The surface of Gin that the binder covers is a mix of grease and charge. Gin, from Bacillales, is the target here, an inhibitor of the sporulation sigma factor sigma-G. One helix near its start offers a row of oily side chains, while the strands and loops beside it carry several acidic ones.

Target, Gin: MTSIIDRMISINNYKNKVKWCVICDQGWVEILKEAKSNKLILCCSECESTWEHPNYVHNAEKASSTDELLVEPDDDEIKHWEKYIIER

Starting design, a 91-residue minibinder: SKKERARLERAAQLLMAKLERHRERLKRDHDIDITERMAIKIFKRWMAAQGLPEISQLTLEVVENFDFSILLAEAEKIKARVDRFRGRLLQ

Folding the sequences together gives this model.
């Protein structure tokens, strides 16, 4: 169990960041994975807008939403999108 | 220090309870559903705007001063932006 303070400190620790969200302007679009299909997806950490590919995350009109469970992918699973990840 | 960390954890516990009540009110009275993560981020940004940019500066007084109106104003702005870009009800 993570303490509340540790959780609050880590809330800005984004993984696999691709772009600052153009929809809500509040968080980072991250690479996640649909748990059911194992398909990679882009998802804003705050408003949960989604995109199908990193090339589309600039485009608010390409944004969608999903009710599917999203989980963190393994490093091997995201290797072909590694070039889109922004280092901080 | 160990004692300072314990004080921070207690203030954080009270903050989380307050944020939960505010989120419940936000959904009940304004039909706006934000996540706990978003509420915490709004609070942290507000803290920074008060000249308290570090979570180590959290106190019970700071928690008490975070009124519902502050959360509502930010949540309304976020919802409006999201609704605009998602093309809610295009007809």
């Amino acid at each position: 169990m993570t303490s509340i303070i540790d959780r609050m400190i880590s809330i800005n620790n984004y993984k696999n960041k691709v772009k600052w969200c153009v929809i809500c302007d509040q968080g980072w679009v991250e690479i996640l994975k649909e748990a059911k299909s194992n398909k990679l997806i882009l998802c804003c950490s705050e408003c949960e807008s989604t995109w199908e590919h990193p090339n589309y995350v600039h485009n608010a009109e390409k944004a969608s939403s999903t009710d599917e469970l999203l989980v963190e992918p393994d490093d091997d699973e995201i290797k072909h999108w590694e070039k889109y990840i922004i280092e901080r | 220090s160990k004692k300072e960390r314990a004080r921070l954890e207690r203030a954080a516990q009270l903050l989380m309870a307050k944020l939960e009540r505010h989120r419940e009110r936000l959904k009940r009275d304004h039909d706006i559903d934000i996540t706990e993560r978003m509420a915490i981020k709004i609070f942290k940004r507000w803290m920074a705007a008060q000249g308290l940019p570090e979570i180590s500066q959290l106190t019970l007084e700071v928690v008490e001063n975070f009124d519902f109106s502050i959360l509502l104003a930010e949540a309304e702005k976020i919802k409006a932006r999201v609704d605009r870009f998602r093309g809610r009800l295009l007809q």

On the target, the oily row is Ile4, Ile5, Met8, Ile9 and Ile11, with Arg7 and Asn12 among them. The acidic side chains nearby are Glu30, Glu46, Glu48, Asp67 and Glu72. Ile23 and Cys24 lie in a loop between these regions. The starting design has no settled predicted position on this surface, so its contacts can't be read.

All structures here are modelled, and whether a mutation strengthens, weakens or maintains binding is likewise a computed judgment, not a measurement. Each variant is built on the working design, the best one so far.

## Variant 1: E36F/R37Y

E36F/R37Y replaces two neighbouring charged residues on the binder's helix 2 with aromatic ones. The variant's grip on the target is predicted to be looser than before, and the working design stays as it was. Neither the old pair nor the new one has a reliable modelled position, so the contacts don't explain the result. What is certain is that a negative and a positive charge are both lost.

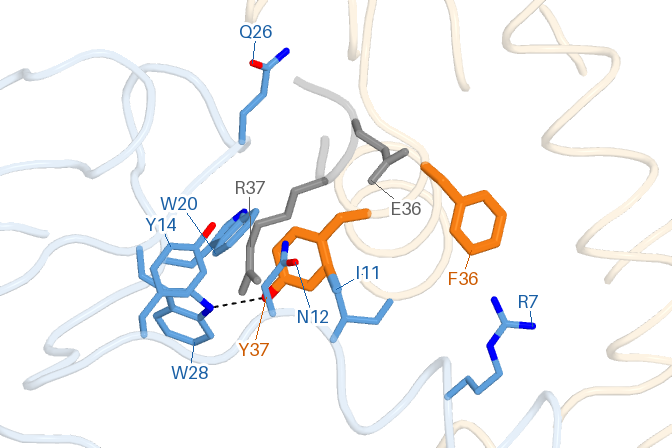
Close-up of R37Y and E36F, with the old side chains in gray, the new ones in orange and the target's Arg7, Ile11, Asn12, Tyr14, Trp20, Gln26 and Trp28 in blue. These views use one predicted model apiece and draw its polar contacts as dashes; the text goes by what most predictions agree on, which may be fewer bonds.

## Variant 2: A12I/L15M/R37K

A12I/L15M/R37K enlarges a small residue on helix 1, exchanges one oily side chain for another a turn later, and keeps the positive charge at position 37 on helix 2. Seemingly, the variant's predicted affinity for the target, compared with that of the working design, is lower. The mutations are not carried forward. There is still no dependable pose on either side of the comparison, so the loss can't be pinned on any of the three.

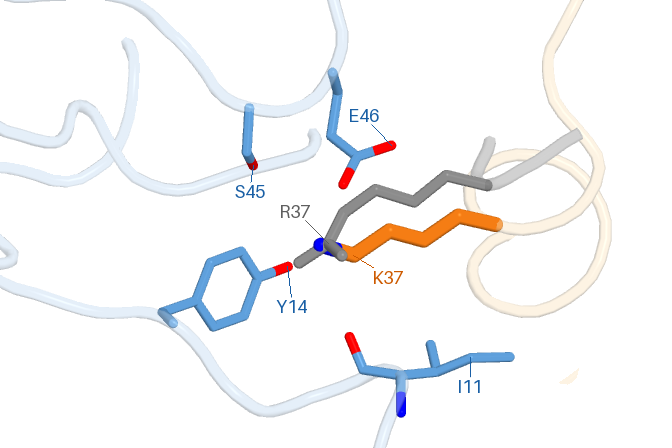
Close-up of R37K, with the target's Ile11, Tyr14, Ser45 and Glu46.

## Variant 3: A12Q/R37N/K41N

Mutant: A12Q/R37N/K41N; predicted classification: affinity-reducing. The working design is unchanged. The variant puts a longer polar side chain at position 12 on helix 1 and removes two positive charges from helix 2. No trustworthy contacts exist before or after. Losing positive charge near an acidic surface may hurt, but the three mutations come together and can't be separated.

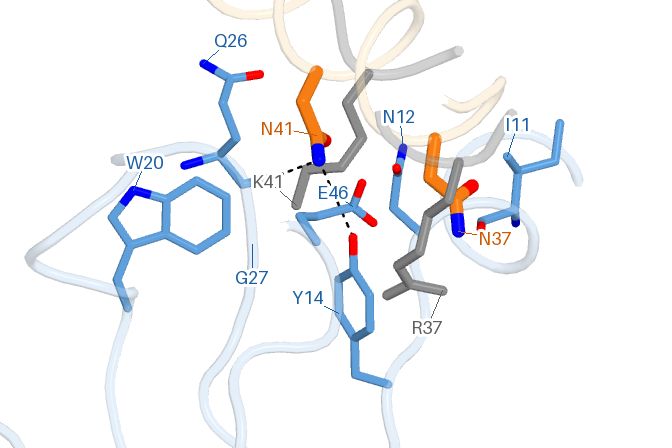
Close-up of K41N and R37N, with the target's Ile11, Asn12, Tyr14, Trp20, Gln26, Gly27 and Glu46.

## Variant 4: R5Q/K44L

R5Q/K44L changes two positively charged residues, one near the start of helix 1 and one on helix 2, to a neutral polar residue and an oily one. Regarding the target, the variant is predicted to be a better binder than the working design, and it becomes the new working design. The complex now has a readable pose. Leu44 lightly brushes the target's Met8 and Ile11, while Gln5 has no lasting contact. An oily side chain probably suits those two neighbours better than a charged one, though the pair of mutations shares the credit.

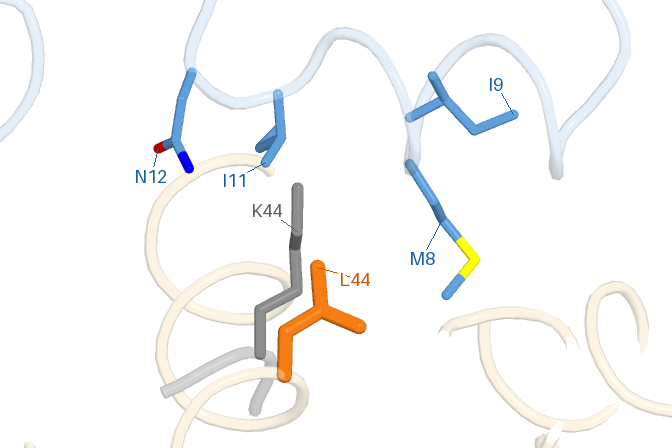
Close-up of K44L, with the target's Met8, Ile9, Ile11 and Asn12.

## Variant 5: A73P

Flagging A73P — predicted to be probably looser than the working design, which stays in place. Ala73 sits on helix 4 and has no lasting contact with the target, so no direct interaction is being removed. With Pro73, the whole complex loses its reliable pose. Proline fits poorly inside a helix, so the likely harm is to the binder's own shape.

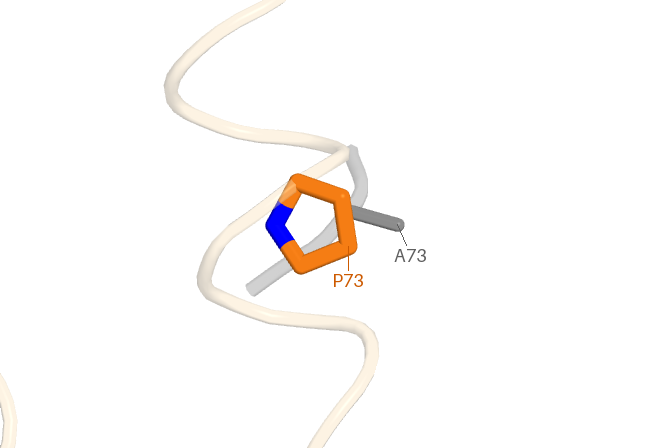
Close-up of A73P, with the variant laid onto the earlier design's pose and no target residue close enough to be drawn.

## Variant 6: L8M/I55L/F85V

L8M/I55L/F85V swaps oily side chains for other oily ones on helix 1, in a loop and on helix 4. The variant's grip on the target is predicted to be about as tight as before, and the working design is kept. Met8 still rests against the target's Ile5, as Leu8 did. Leu55 keeps Ile5 and Met8 but gives up Ile9. Val85 keeps Ile23 but loses Ala60, and the binder's Arg81 also leaves Ile23. The oily character survives at all three positions, which may be why the small losses cost little.

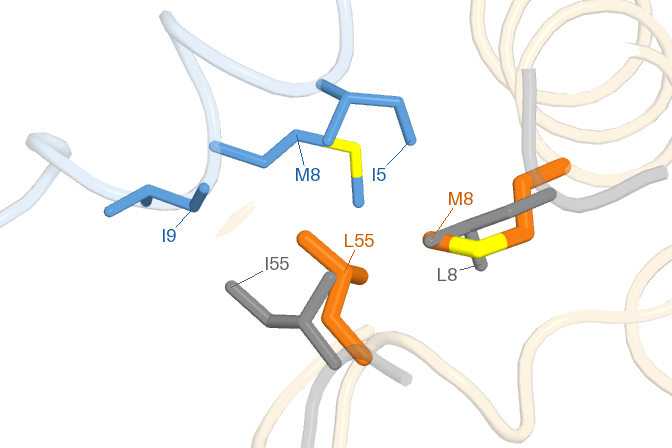
Close-up of I55L and L8M, with the target's Ile5, Met8 and Ile9.

## Variant 7: R37K/V82I

R37K/V82I keeps a positive charge on helix 2 and adds a little oily bulk on helix 4. Seemingly, the variant's predicted affinity for the target, compared with that of the working design, is about the same, so nothing is carried forward. Arg37 bonds through its side chain to the backbone of the target's Ile11 and Asn13. Lys37 loses those hydrogen bonds but keeps its salt bridge with Glu46 and its contact with Ile11. Ile82 trades Ile23 for Cys47 while holding Cys24, and the binder's Arg88 gains a salt bridge with Glu61. The retained charge at position 37 may limit the cost.

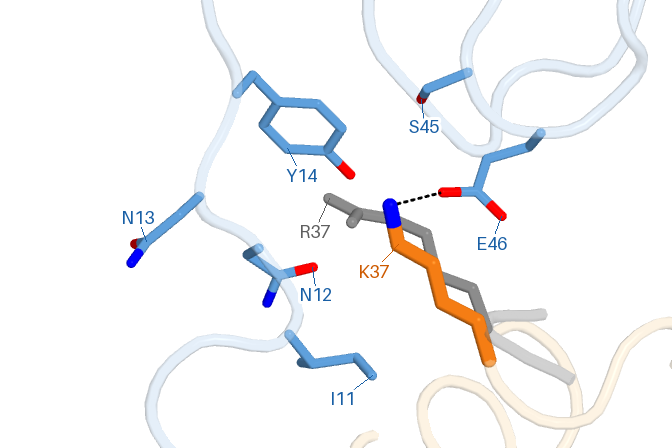
Close-up of R37K, with the target's Ile11, Asn12, Asn13, Tyr14, Ser45 and Glu46.

## Variant 8: R45Y

Mutant: R45Y; predicted classification: affinity-reducing. The working design remains. Arg45, on helix 2, makes a hydrogen bond to the target's Gln26. With Tyr45 the pose is no longer dependable, so no replacement contact can be claimed. The variant swaps a long positive side chain for a neutral aromatic one, probably a poor exchange beside a polar partner and nearby acids.

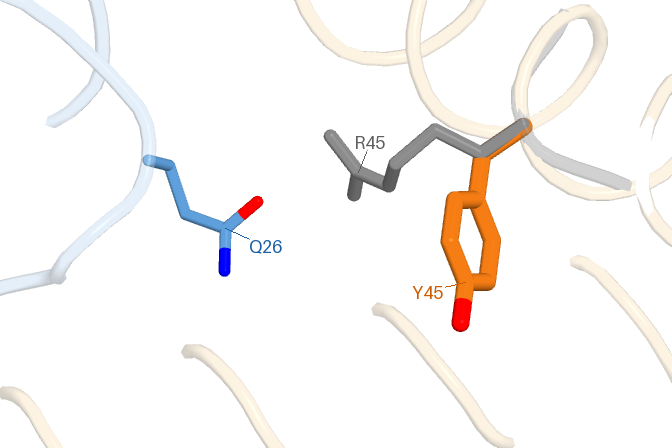
Close-up of R45Y, with the variant laid onto the earlier design's pose and the target's Gln26.

## Variant 9: A12L/M16L/F85Y

A12L/M16L/F85Y alters two helix 1 residues and one on helix 4. Regarding the target, the variant is predicted to be a worse binder than the working design, which stays as it was. Beforehand, Ala12 nestles against the target's Ile4 and Ile5, Met16 touches Ile4, and Phe85 lies against Ile23 and Ala60. Afterwards none of these can be placed reliably. Leu12 is bulkier than alanine and may crowd the two isoleucines, but the other mutations could contribute just as well.

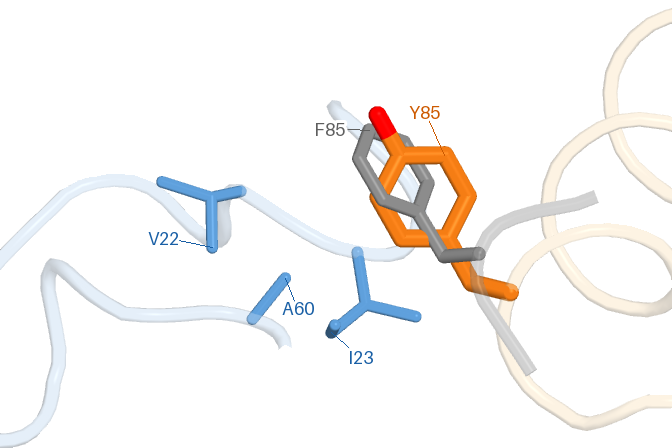
Close-up of F85Y, with the target's Val22, Ile23 and Ala60.

## Variant 10: M16R/F85L

Flagging M16R/F85L — predicted to be probably looser than the working design, which is retained. Met16 on helix 1 rests on the target's Ile4, and Phe85 on helix 4 covers Ile23 and Ala60. The variant has no reliable pose in which to trace either contact. A charged arginine is an unlikely match for Ile4, although the result doesn't separate it from the smaller side chain at position 85.

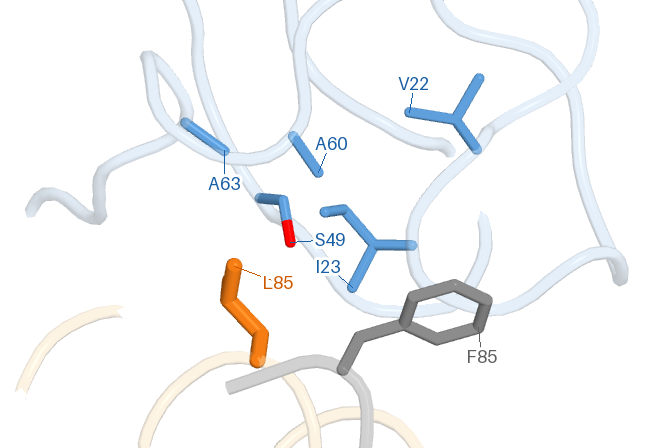
Close-up of F85L, with the target's Val22, Ile23, Ser49, Ala60 and Ala63.

## Variant 11: F85V

F85V tests a smaller oily residue on helix 4 by itself. The variant's grip on the target is predicted to be neither clearly tighter nor clearly looser than before, and the working design stays. Val85 still covers the target's Ile23 but no longer reaches Ala60, and the binder's Arg81 loses its contact with Ile23. The remaining oily contact may be enough here.

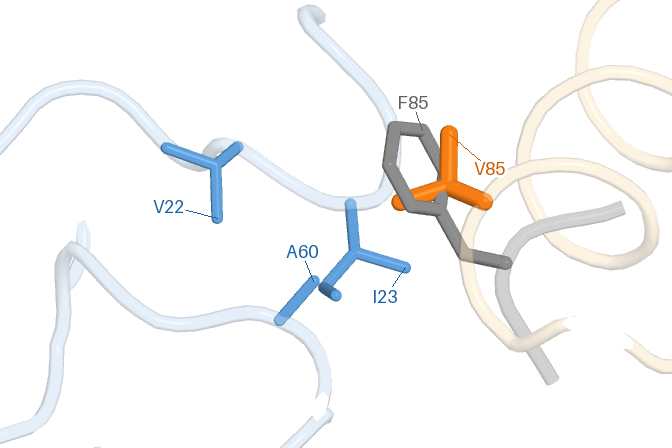
Close-up of F85V, with the target's Val22, Ile23 and Ala60.

## Variant 12: Q5H/K41R

Q5H/K41R changes a polar residue on helix 1 and exchanges one positive side chain for another on helix 2. Seemingly, the variant's predicted affinity for the target, compared with that of the working design, is higher, and it becomes the new working design. The binder shifts on the surface. Lys41 has a salt bridge with the target's Glu46 and hydrogen bonds to Tyr14 and the backbone of Gln26. Arg41 instead pairs with Glu30, bonds to the backbone of Ile11 and lies against Ile11 and Tyr14. Arg37 also moves its salt bridge from Glu46 to Glu30, while Ile40 gains Met8 and Leu44 gains Asn12. Position 5 has no lasting contact either way. Arginine's larger charged group may suit this mixed surface, but Q5H is not ruled out as a contributor.

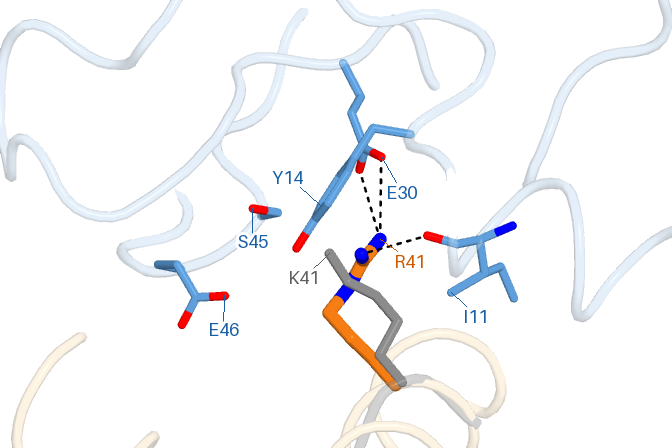
Close-up of K41R, with the old binder laid onto the new pose and the target's Ile11, Tyr14, Glu30, Ser45 and Glu46.

## Variant 13: I40N

Mutant: I40N; predicted classification: strongly affinity-reducing. The working design is kept. Ile40, on helix 2, sits against the target's Met8 and Ile11. With Asn40 the reliable pose disappears altogether. A polar side chain is probably a poor partner for two oily ones, and this mutation acts alone.

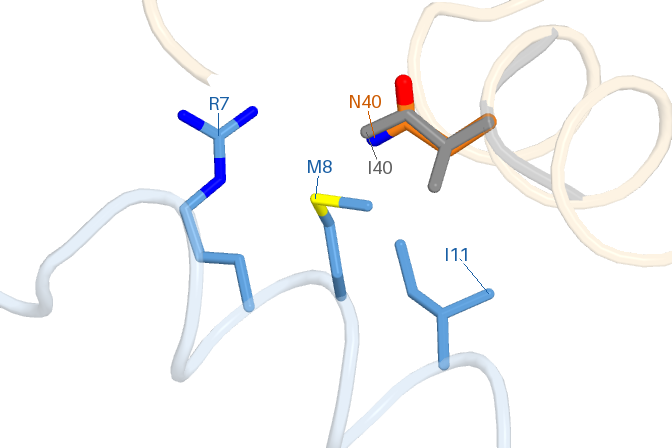
Close-up of I40N, with the variant laid onto the earlier design's pose and the target's Arg7, Met8 and Ile11.

## Variant 14: E36P/R37H/F85L

E36P/R37H/F85L alters two adjacent helix 2 residues and one on helix 4. Regarding the target, the variant is predicted to be a far worse binder than the working design, which remains. Glu36 has a salt bridge with the target's Arg7. Arg37 pairs with Glu30 and Glu72 while lying against Ile11 and Leu32, and Phe85 covers Ile23, Cys24 and Cys47. None of these contacts can be read in the variant. Losing the charge pairs probably matters, but the share of each mutation is unknown.

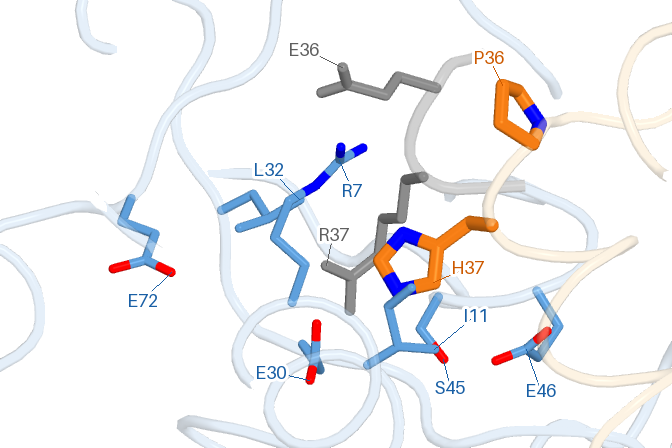
Close-up of R37H and E36P, with the target's Arg7, Ile11, Glu30, Leu32, Ser45, Glu46 and Glu72.

## Variant 15: M38K

Flagging M38K — predicted to be probably tighter than the working design, and it takes that place. Met38, on helix 2, only grazes the target's Ser45 and Glu48. Lys38 forms a salt bridge with Glu48 and uses its side chain to bond to the backbone of Ser45. A positive charge facing an acidic residue is the likely reason, and no other mutation shares the credit.

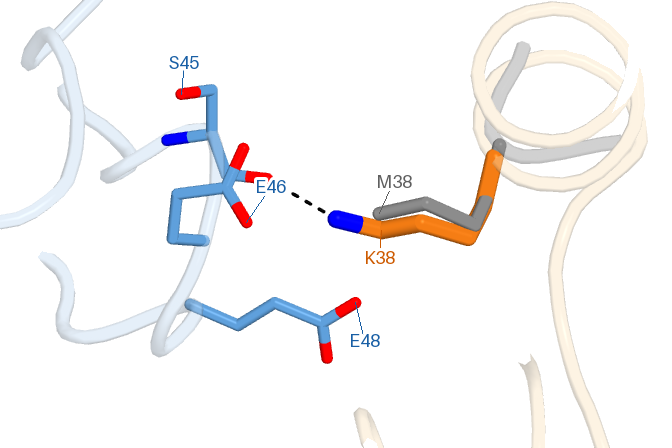
Close-up of M38K, with the target's Ser45, Glu46 and Glu48.

## Variant 16: K3A/N65E

K3A/N65E removes a positive charge from helix 1 and adds a negative one to helix 3. The variant's grip on the target is predicted to be about the same as before, and the working design stays. Neither position has a lasting contact with the target, before or after. The binder's Lys38 loses its hydrogen bond to the backbone of Ser45, with no clear predicted penalty.

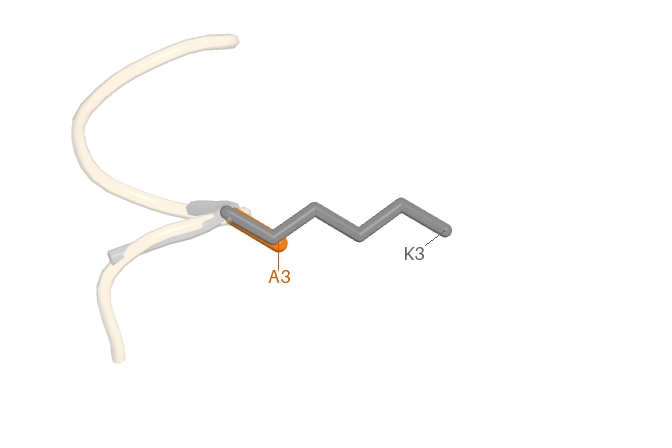
Close-up of K3A, with the old binder laid onto the new pose and no target residue close enough to be drawn.

## Variant 17: K2Q/D31I/N65E

K2Q/D31I/N65E makes changes at the start of helix 1, in a loop and on helix 3. Seemingly, the variant's predicted affinity for the target, compared with that of the working design, is higher, and it becomes the working design. None of the three positions holds the target steadily before or after. Elsewhere, the binder's Thr35 gains contact with Leu69, while Glu9 loses a hydrogen bond to Ser3. These modest shifts don't explain the gain, and the mutations can't be credited separately.

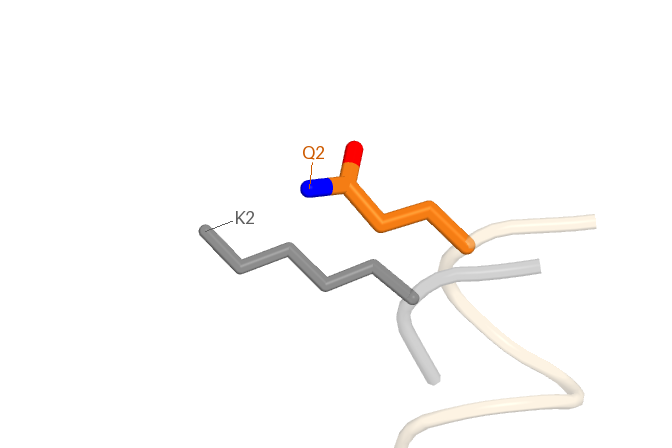
Close-up of K2Q, with no target residue close enough to be drawn.

## Variant 18: E9Q/R45A

Mutant: E9Q/R45A; predicted classification: strongly affinity-reducing. The working design is not replaced. Glu9, on helix 1, only skims the target's Ser3, Ile4 and Ile5, and Gln9 loses even that. On helix 2, Arg45 has a hydrogen bond to Tyr14 and a salt bridge with Glu46. Ala45 has neither. Lys38 picks up a salt bridge with Glu46, but Ile40 and Leu44 lose Met8. Removing the charge at position 45 probably contributes, though E9Q comes with it.

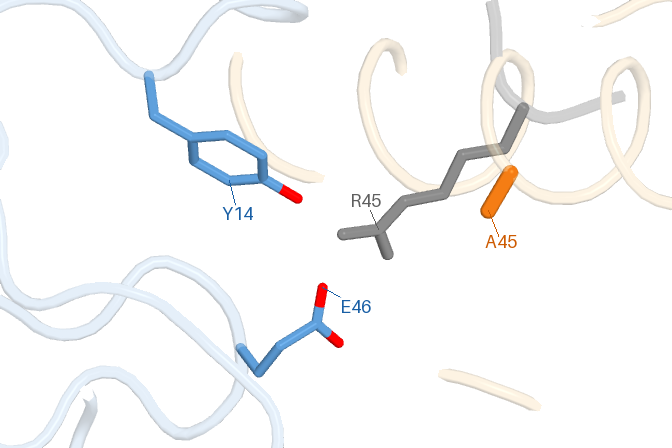
Close-up of R45A, with the target's Tyr14 and Glu46.

## The final design

The overall best is the K2Q/D31I/N65E variant, which also carries the earlier accepted mutations. It is predicted to bind far better than the starting design, and its modelled interface is confident.

Final design: SQKEHARLERAAQLLMAKLERHRERLKRDHIIDITERKAIRIFLRWMAAQGLPEISQLTLEVVEEFDFSILLAEAEKIKARVDRFRGRLLQ

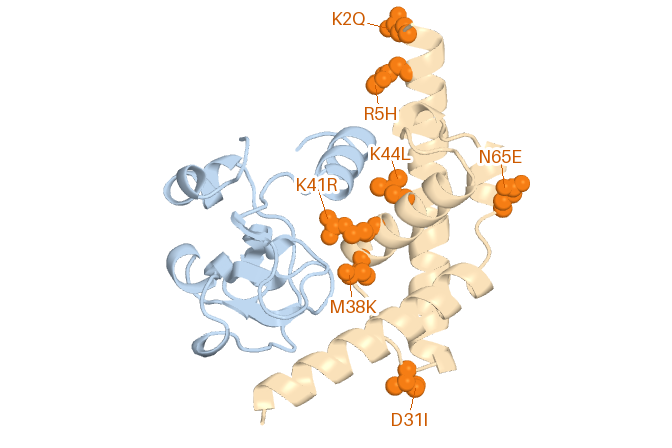
The whole final complex, with the target in pale blue, the binder in pale orange and the side chains that differ from the start as orange spheres.

## What this target wants from a binder

The predictions favor an oily strip on the binder against Gin's helix, with positive charges set around it. Leu8, Ala12, Leu15 and Met16 on helix 1, Ile40 and Leu44 on helix 2, and Ile55 in a loop meet the target's Ile4, Ile5, Met8, Ile9 and Ile11. Position 40 needs an oily side chain most clearly, since asparagine alone is predicted to be very costly. Position 12 seems to favor a small residue, because every larger one tried belongs to a worse variant, though always with other mutations. Positions 8 and 55 appear to tolerate similar oily replacements.

Arg37, Lys38, Arg41 and Arg45 on helix 2 face the target's acidic side chains. Lysine at 38 and arginine at 45 have the clearest support, each from a mutation tested alone. At 37, lysine is tolerated in one pair of mutations, while neutral replacements appear only in worse combinations. Glu36 fits the opposite pattern, pairing with the target's Arg7.

On helix 4, position 85 needs oily contact with Ile23, and valine serves about as well as phenylalanine. Arg81 and Arg86 also meet acidic residues, but neither was mutated, so their importance is untested. The things to avoid are polar residues in the oily strip, lost positive charge beside the acids, and proline within helix 4.